The target is a DUF4132 domain-containing protein from Methanothermobacter.

Target sequence: MLRKRFEMEVREELRKVHNLNERELPGLLAGYLESSGLPHDPQNLLIRWADSKIRRGPRWMNVDMTQINTPAPFRSVYIKGRFLGIPLEGLDTYSGGHGEMTIRALKFLKVAEERGDPMDVSALVTLLSEAPFLPSLFLAECTEWSQLDDERVEGRIRDHGITASGLFTFDEHGRFLKFYTEDRYCAEFNMEQHPWSVEVLSYRDTGGFIYPAECTATWHLPEGDLKYFHGRIGDARFNIRTL

Starting minibinder sequence: MTEEEAKEVMERLLEELGDDPDDLTDEQKEIIKEALIKSYDNLKKKNGNLTIESFFELLRDFLK

Predicted structure:
């Protein structure tokens, strides 16, 4: 059921053609794309995450995920996991100004359904954080980019009246290293905003371009950092027509 | 795990999650119980000290 929703919504999105602005990128972004060999204008991105881990409460769960992003902007992630042999599924989406997270266990138990204004902002800023994975978002009408110094670029995104922003940090070799934002809401912490970051731990030469291979996501809470996601990218493709 | 034990675990999980049992068909309830039995039986083989109550507590704490 969640998998069929994912496939139906993605099929509709993959039919779209996204117009991109011809704009001059800040030097750090242009350098990142050039040194990685990434295309500047892909219409979409497929990521297959394999052997990844998500923390829920005190426990980690192994997950596999299929993810589609476009510069519409659109983001949809189908999540499969097991805890103690119990199957879990998730669908994490942003489309048309609306963010939603749905989690089910044992096929039919509703573990979570997150919607509303905080979820809309949170899904959008997460989508923004993934611009280095889908470079056409750098050129999308919904985004603006400002280089702050030799290491950092500020990205801003506006869609359907929602706005969010964050800081992109690059290392001495021009690789994207870290995204930081204060705009994301934490469901596990009273649906309040807290600083949130994504770090790229390693890159892999795919044969066509150099791409992130491992990432983490961390909540920076008053009681200390909570790393809750360790992702491994098994496959990444641009400009797919079907899943 | 027995079918009666699986039924009790399922009912307790629905209550903890705030899920309405009337939103589930009899077929869906059977699928849930079958999955609980399989999970418990496999885990019990690897951890002989596992009890129905400790299994429920692990699920509750993870799902909630």
């Amino acid at each position: 059921m969640l998998r069929k929703r994912f496939e139906m919504e993605v099929r509709e999105e993959l039919r779209k053609v996204h117009n991109l602005n011809e704009r001059e990128l800040p030097g750090l972004l242009a350098g990142y794309l050039e040194s990685s060999g990434l295309p500047h204008d892909p219409q979409n991105l497929l990521i297959r995450w394999a052997d990844s881990k998500i923390r829920r409460g005190p426990r980690w769960m192994n997950v596999d995920m299929t993810q589609i992003n476009t510069p519409a902007p659109f983001r949809s992630v189908y999540i499969k996991g097991r805890f103690l042999g119990i199957p879990l599924e998730g669908l994490d989406t942003y489309s048309g100004g609306h963010g939603e997270m749905t989690i089910r266990a044992l096929k039919f138990l509703k573990v979570a359904e997150e919607r509303g204004d905080p979820m809309d902002v949170s899904a959008l800023v997460t989508l923004l954080s993934e611009a280095p994975f889908l470079p056409s978002l750098f050129l999308a009408e919904c985004t603006e980019w400002s280089q702050l110094d030799d290491e950092r670029v500020e990205g801003r995104i506006r869609d359907h009246g929602i706005t969010a922003s964050g800081l992109f940090t690059f290392d001495e070799h021009g690789r994207f290293l870290k995204f930081y934002t204060e705009d994301r809401y934490c469901a596990e912490f009273n649906m309040e905003q807290h600083p949130w970051s994504v770090e790229v731990l390693s890159y892999r030469d795919t044969g066509g371009f150099i791409y992130p291979a491992e990432c983490t996501a961390t909540w920076h809470l008053p009681e200390g950092d909570l790393k809750y996601f360790h992702g491994r990218i098994g496959d990444a493709r641009f400009n797919i027509r079907t899943l | 795990m027995t079918e009666e034990e699986a039924k009790e675990v399922m009912e307790r999980l629905l209550e903890e999650l705030g899920d309405d049992p009337d939103d589930l068909t009899d077929e869906q309830k059977e699928i849930i119980k079958e999955a609980l039995i399989k999970s418990y039986d496999n885990l019990k083989k690897k951890n002989g000290n596992l009890t129905i109550e400790s299994f429920f507590e692990l699920l509750r704490d993870f799902l909630k």

Every structure and binding outcome here is a prediction drawn from a modeled interface, not a measurement.

## Mutant 1

With L17V, L36R and F62Y, the binder's modeled interface is likely far worse than that of the starting design, which remains the incumbent. Originally, L17 rests on target L109, L36 on target L106, and F62 among target R56, R59, M61, F83 and L88. The mutant cannot be placed reliably on the target, so its contacts are unknown.

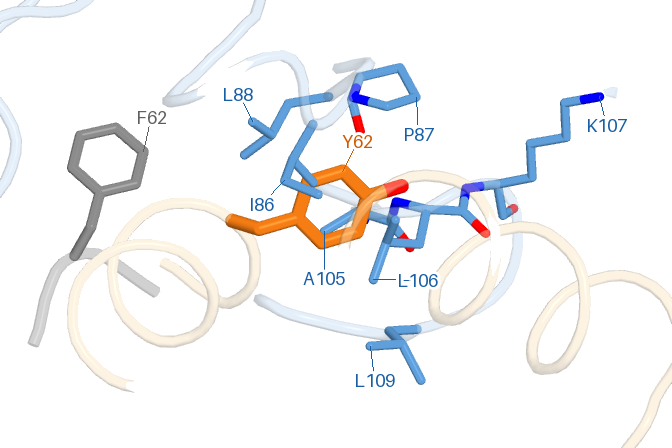
F62Y is overlaid on the earlier pose, with the old side chain gray, the new one orange and target residues, including I86, L88 and L106, blue. Throughout, dashed lines are the polar contacts of just the one model drawn; the text counts only contacts that most of the models share.

## Mutant 2

In predicted binding, the L36H and L59F mutant is greatly improved. On binder helix 3, L59 only grazes target F83, L84 and I86, whereas F59 packs against all three, suggesting that the larger ring fills this hydrophobic patch better. Binder position 36 gives up target L106 and just brushes I86, while binder I31 and A35 take over L106. Binder D19 loses its hydrogen bond to target K110. Neither mutation can be credited alone, and both enter the new incumbent.

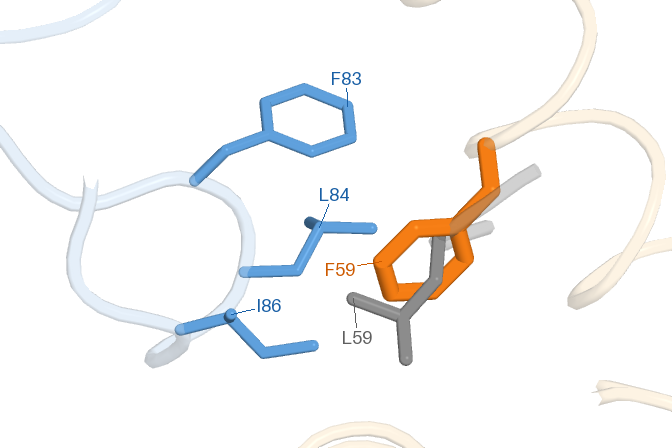
L59F is shown beside target F83, L84 and I86.

## Mutant 3

As far as predicted binding goes, combining L17Y, A35W and F62I is highly detrimental. The incumbent's small A35 fits against target I86 and L106, where tryptophan may lack room. F62I removes a ring from target M61 and F83, and L17Y adds bulk beside target L109. Without a dependable pose, these explanations remain inferences.

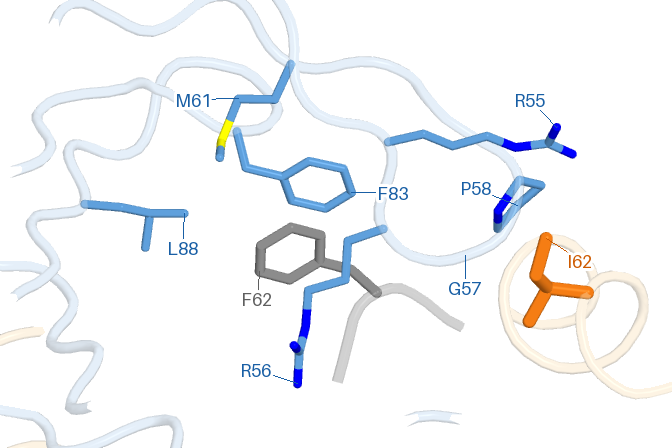
F62I is overlaid on the earlier pose near target R56, M61, F83 and L88.

## Mutant 4

Modeled next are L17G and K64T, which appear to impair binding severely. No convincing pose emerges. Binder L17 covers target L109 and V111, while K64 scarcely reaches target R56. Glycine, which removes the side chain and tends to destabilize helices, is the likelier cause.

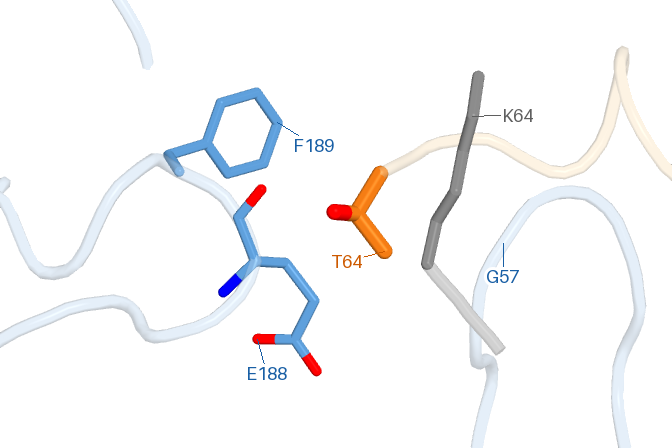
K64T is overlaid on the earlier pose near target G57, E188 and F189.

## Mutant 5

The computed interface for L43A with F59L is likely far worse than the incumbent's. Binder L43 and F59 both press on target L84, so shrinking them together may leave that leucine poorly covered. The new contacts are too uncertain to confirm this.

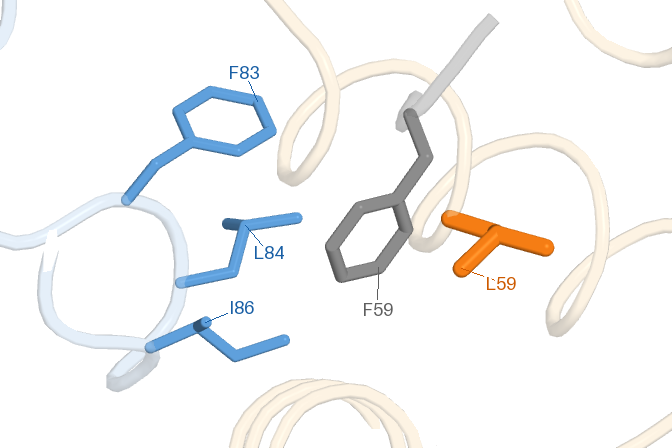
F59L is overlaid on the earlier pose near target F83, L84 and I86.

## Mutant 6

Binding by the Q28M and I32A mutant is predicted to be badly impaired. Binder Q28 and I32, one turn apart on helix 2, both lie against target F108. Alanine probably offers that ring too little surface, although the mutant yields no trustworthy pose.

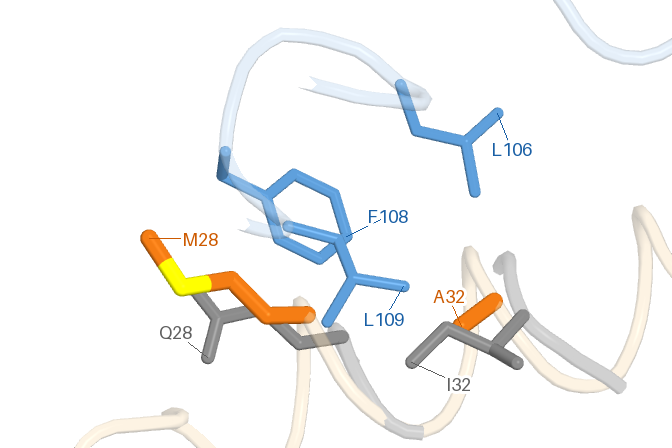
I32A and Q28M are shown with target L106, F108 and L109.

## Mutant 7

For modeled binding, L14A with L63Y is strongly detrimental. The original leucines contact target L109 and V111, respectively. Alanine may leave a gap and tyrosine may crowd its neighbors, but the mutant's placement is unresolved.

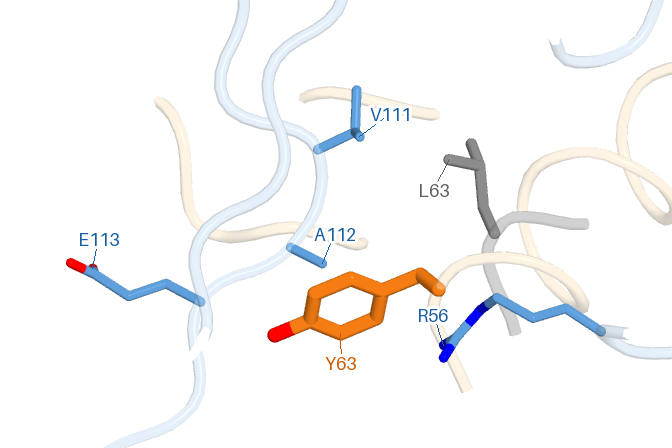
L63Y is shown near target R56, V111 and E113.

## Mutant 8

Here the model carries L14F, A35L and L58F, and binding appears much weaker. Each mutation enlarges a side chain already touching the target: binder L14 meets L109, A35 meets I86 and L106, and L58 meets L84. Crowding is plausible, though no reliable pose shows it.

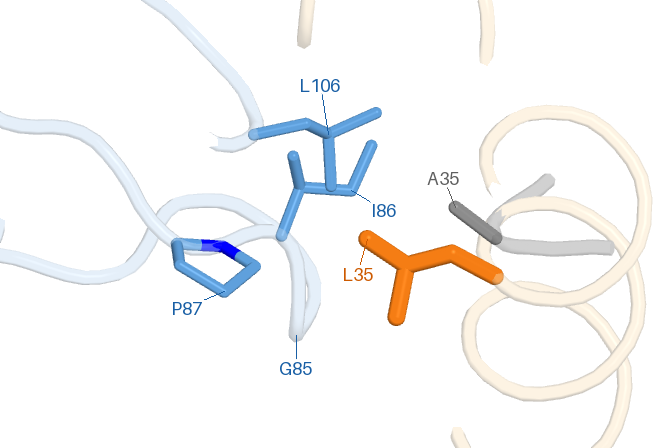
A35L is shown near target I86, P87 and L106.

## Mutant 9

With L24R and L63E, the predicted interface is likely far poorer than the incumbent's. Binder L24 skims target F108, and L63 rests on target V111. The new contacts are unknown, but charged groups generally suit such nonpolar partners badly because they are costly to remove from water.

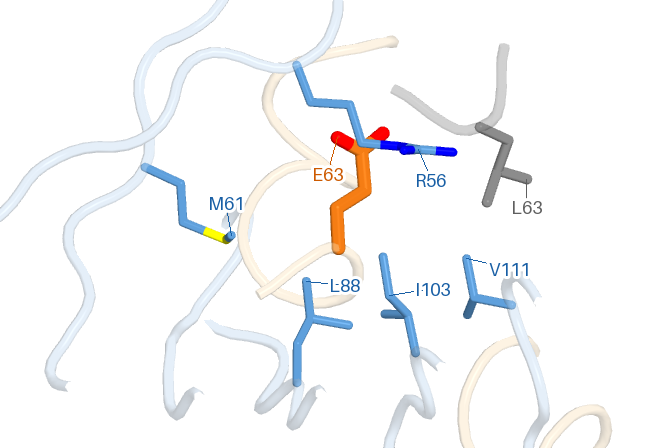
L63E is overlaid on the earlier pose near target R56, L88 and V111.

## Mutant 10

In computed binding, the L24K, A35G and K64R mutant is severely impaired. Its position on the target is uncertain. Glycine removes the methyl group facing target I86 and L106 and may loosen binder helix 2. Binder L24 and K64 make only marginal contacts, but their replacements could also contribute.

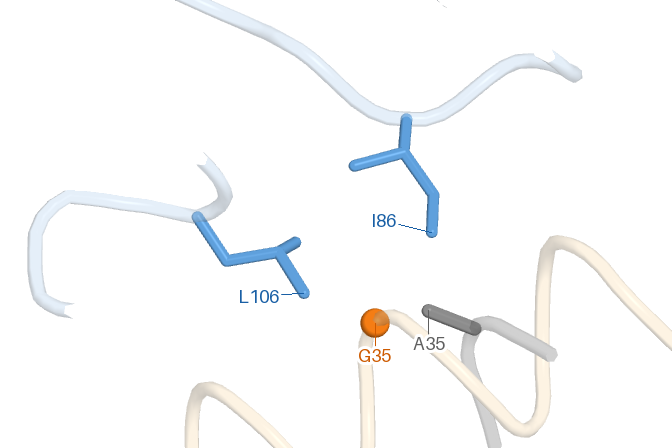
A35G is shown beside target I86 and L106.

## Mutant 11

As far as binding goes, F62K with L63I is predicted to be highly detrimental. No credible pose results. Lysine probably cannot replace the flat ring of binder F62 against target M61, F83 and L88, whereas L63I keeps a hydrophobic side chain near target V111.

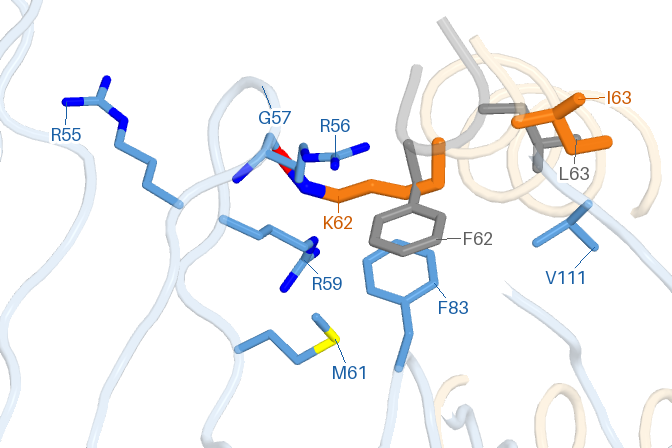
F62K and L63I are shown with target R56, M61, F83 and V111.

## Mutant 12

This model combines F59M, D61N and F62Y, which appear to weaken binding sharply. On binder helix 3, F59 and F62 share target F83, and D61 touches target P58. Losing one ring or adding a hydroxyl to the other may disturb this cluster, but no dependable pose separates the effects.

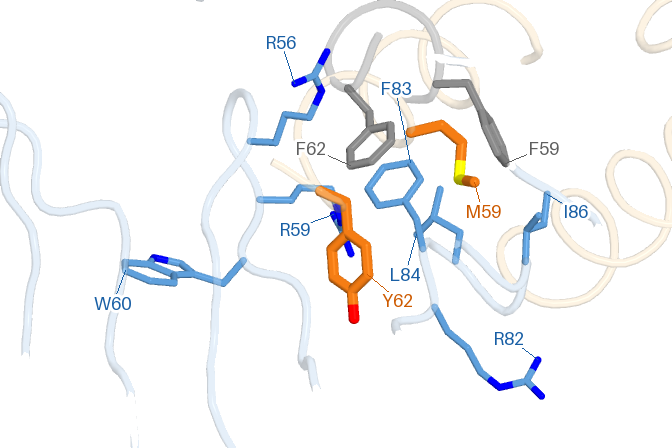
F62Y and F59M are overlaid on the earlier pose near target R56, F83 and L84.

## Mutant 13

The modeled interface for D19I, L58E and L63I is likely better than the incumbent's. Binder E58 keeps the leucine's contact with target L84 and adds a salt bridge to target R59, a pairing that suits its nonpolar stem and charged tip. Binder I19 packs on target L109, which D19 only brushes, and binder I32 also reaches L109. I63 touches target V111 more lightly than L63 does.

The credit cannot be divided, and all three mutations join the incumbent. Tolerance of L63I here points to F62K as the main liability in mutant 11.

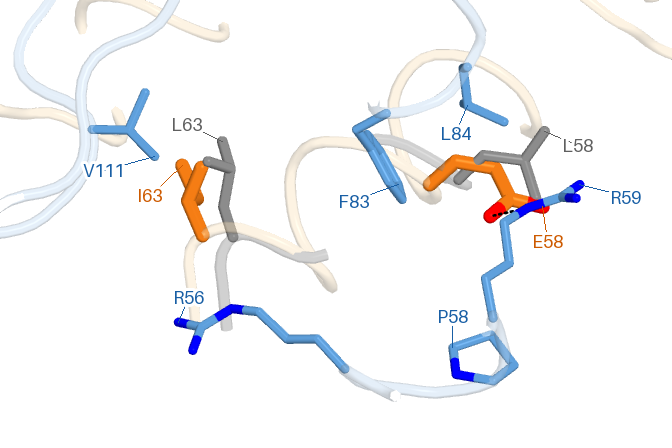
L58E and L63I are shown with target R56, R59, L84 and V111.

## Mutant 14

Binding by the I31T and A35G mutant is expected to be greatly impaired. Binder I31 spans target L106 and F108, and A35 spans target I86 and L106. The mutant has no settled pose, but both mutations plausibly strip nonpolar cover from target L106.

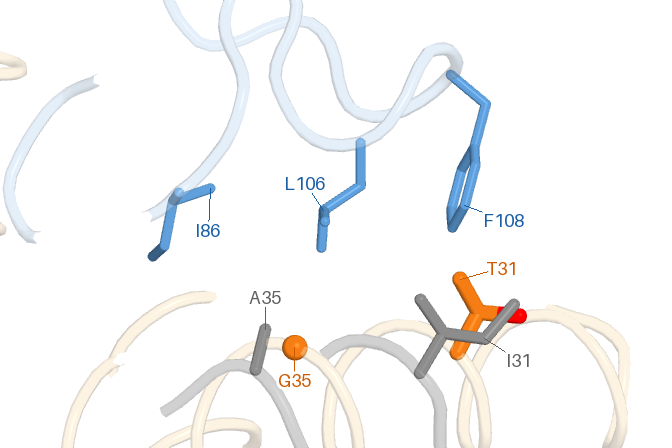
I31T and A35G are shown with target I86, L106 and F108.

## Mutant 15

For predicted binding, E58Q with F59L is roughly neutral, and the incumbent stays. Binder Q58 replaces the salt bridge to target R59 with a hydrogen bond. Binder L59 only grazes target F83, L84 and I86, but binder F55 now meets L84 and may compensate. Leucine is thus tolerable at binder position 59 in this setting, suggesting that L43A contributes to the loss in mutant 5.

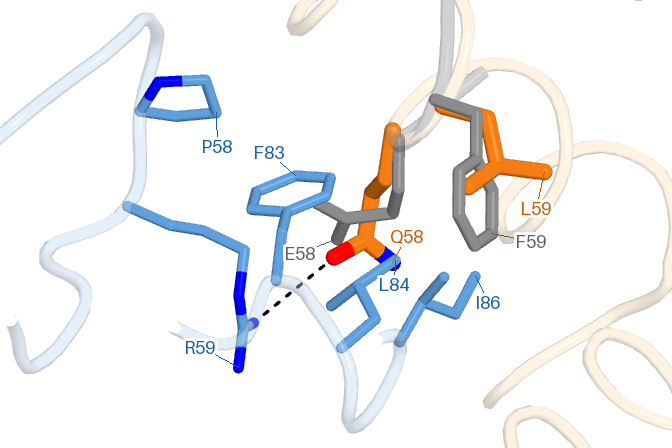
E58Q and F59L are shown with target R59, F83, L84 and I86.

## Mutant 16

Modeled together, L17I and Q28F appear to impair binding severely. Isoleucine branches closer to the backbone and may fit target L109 and V111 less well than leucine, while phenylalanine may crowd target F108. No reliable pose distinguishes these possibilities.

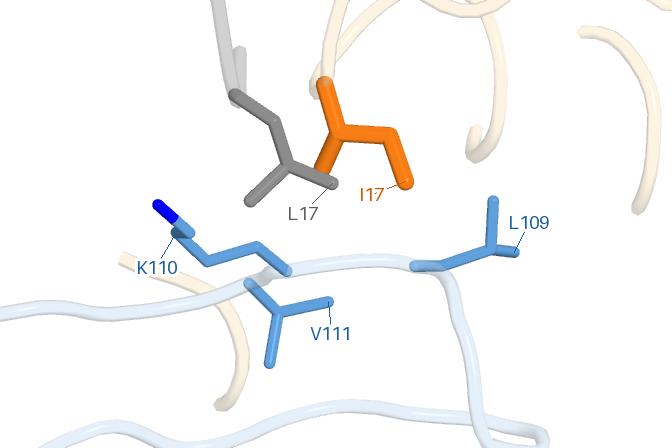
L17I is shown beside target L109, K110 and V111.

## Mutant 17

With L17M, I63R and K64L, the computed interface is likely far worse than the incumbent's. The binder shifts: M17 loses target L109 and barely reaches V111, R63 has no stable partner, and S39 loses its hydrogen bond to the backbone of target L84. New contacts, including binder L64 with target T216, K227 and H230, apparently fail to compensate.

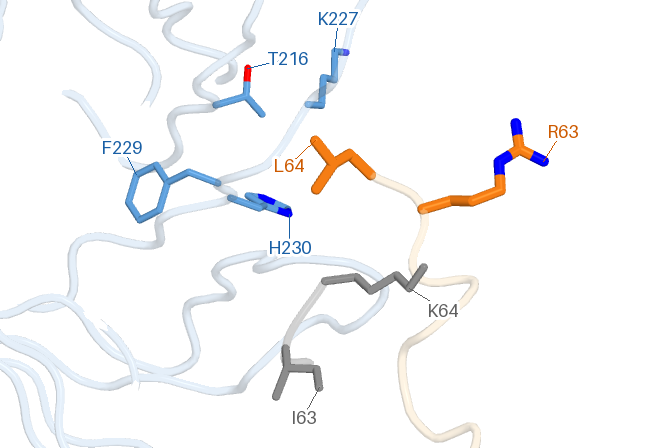
K64L and I63R are shown near target T216, K227 and H230, with the old binder overlaid on the new pose.

## Mutant 18

As far as modeled binding goes, combining I31V, A35L and I63V is strongly detrimental. Valine may thin the packing on target L106 and F108, and leucine may overfill the space held by binder A35. Binder I63 touches the target only lightly to begin with. The new contacts remain undetermined.

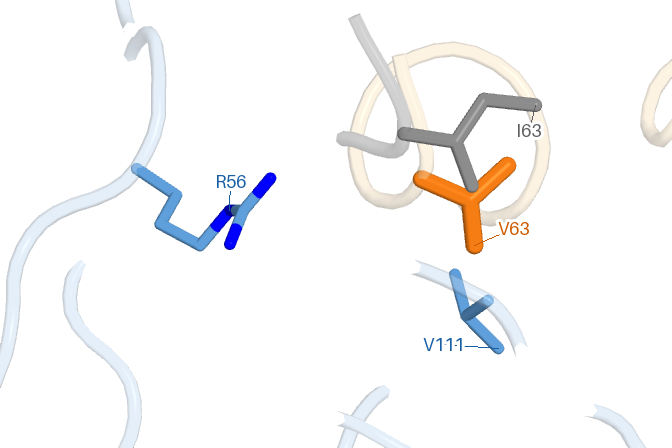
I63V is shown beside target R56 and V111.

## What the target favors

The best design is mutant 13, which carries D19I, L36H, L58E, L59F and L63I. Its interface is confidently modeled, and its predicted binding is far better than the starting design's.

Final sequence: MTEEEAKEVMERLLEELGIDPDDLTDEQKEIIKEAHIKSYDNLKKKNGNLTIESFFEEFRDFIK

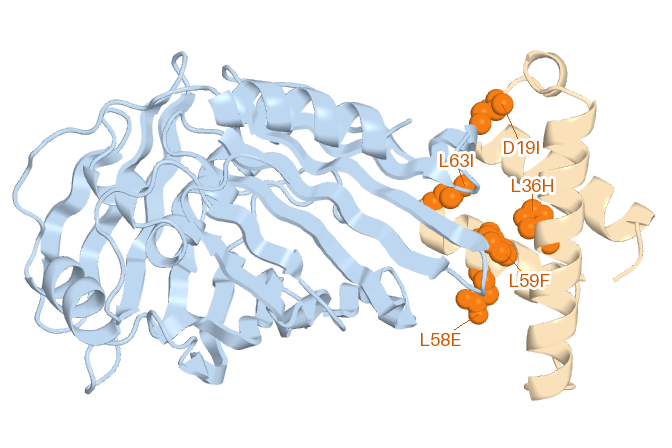
The final complex shows the target in pale blue and the binder in pale orange, with side chains that differ from the start as orange spheres.

The predictions favor a closely fitted, mostly hydrophobic binder face. Binder L17 and I19 cover target L109, while binder L24, Q28, I31 and I32 surround target F108. Binder A35 supplies a small side chain against target I86 and L106. Binder L43 and F59 cover target L84, though leucine can serve at 59 alongside Q58, and the ring of binder F62 lies among target M61, F83 and L88.

The favored polar groups have specific partners: binder S39 with the backbone of target L84, the backbone of binder F62 with target R56, and glutamate or glutamine at binder position 58 with target R59.

The predictions disfavor replacing binder L17 or F62, resizing A35, trimming I31, I32 or L43, and putting charges at 24 or 63. Each caution rests on mutations made in combination, so the cost of any one remains an inference.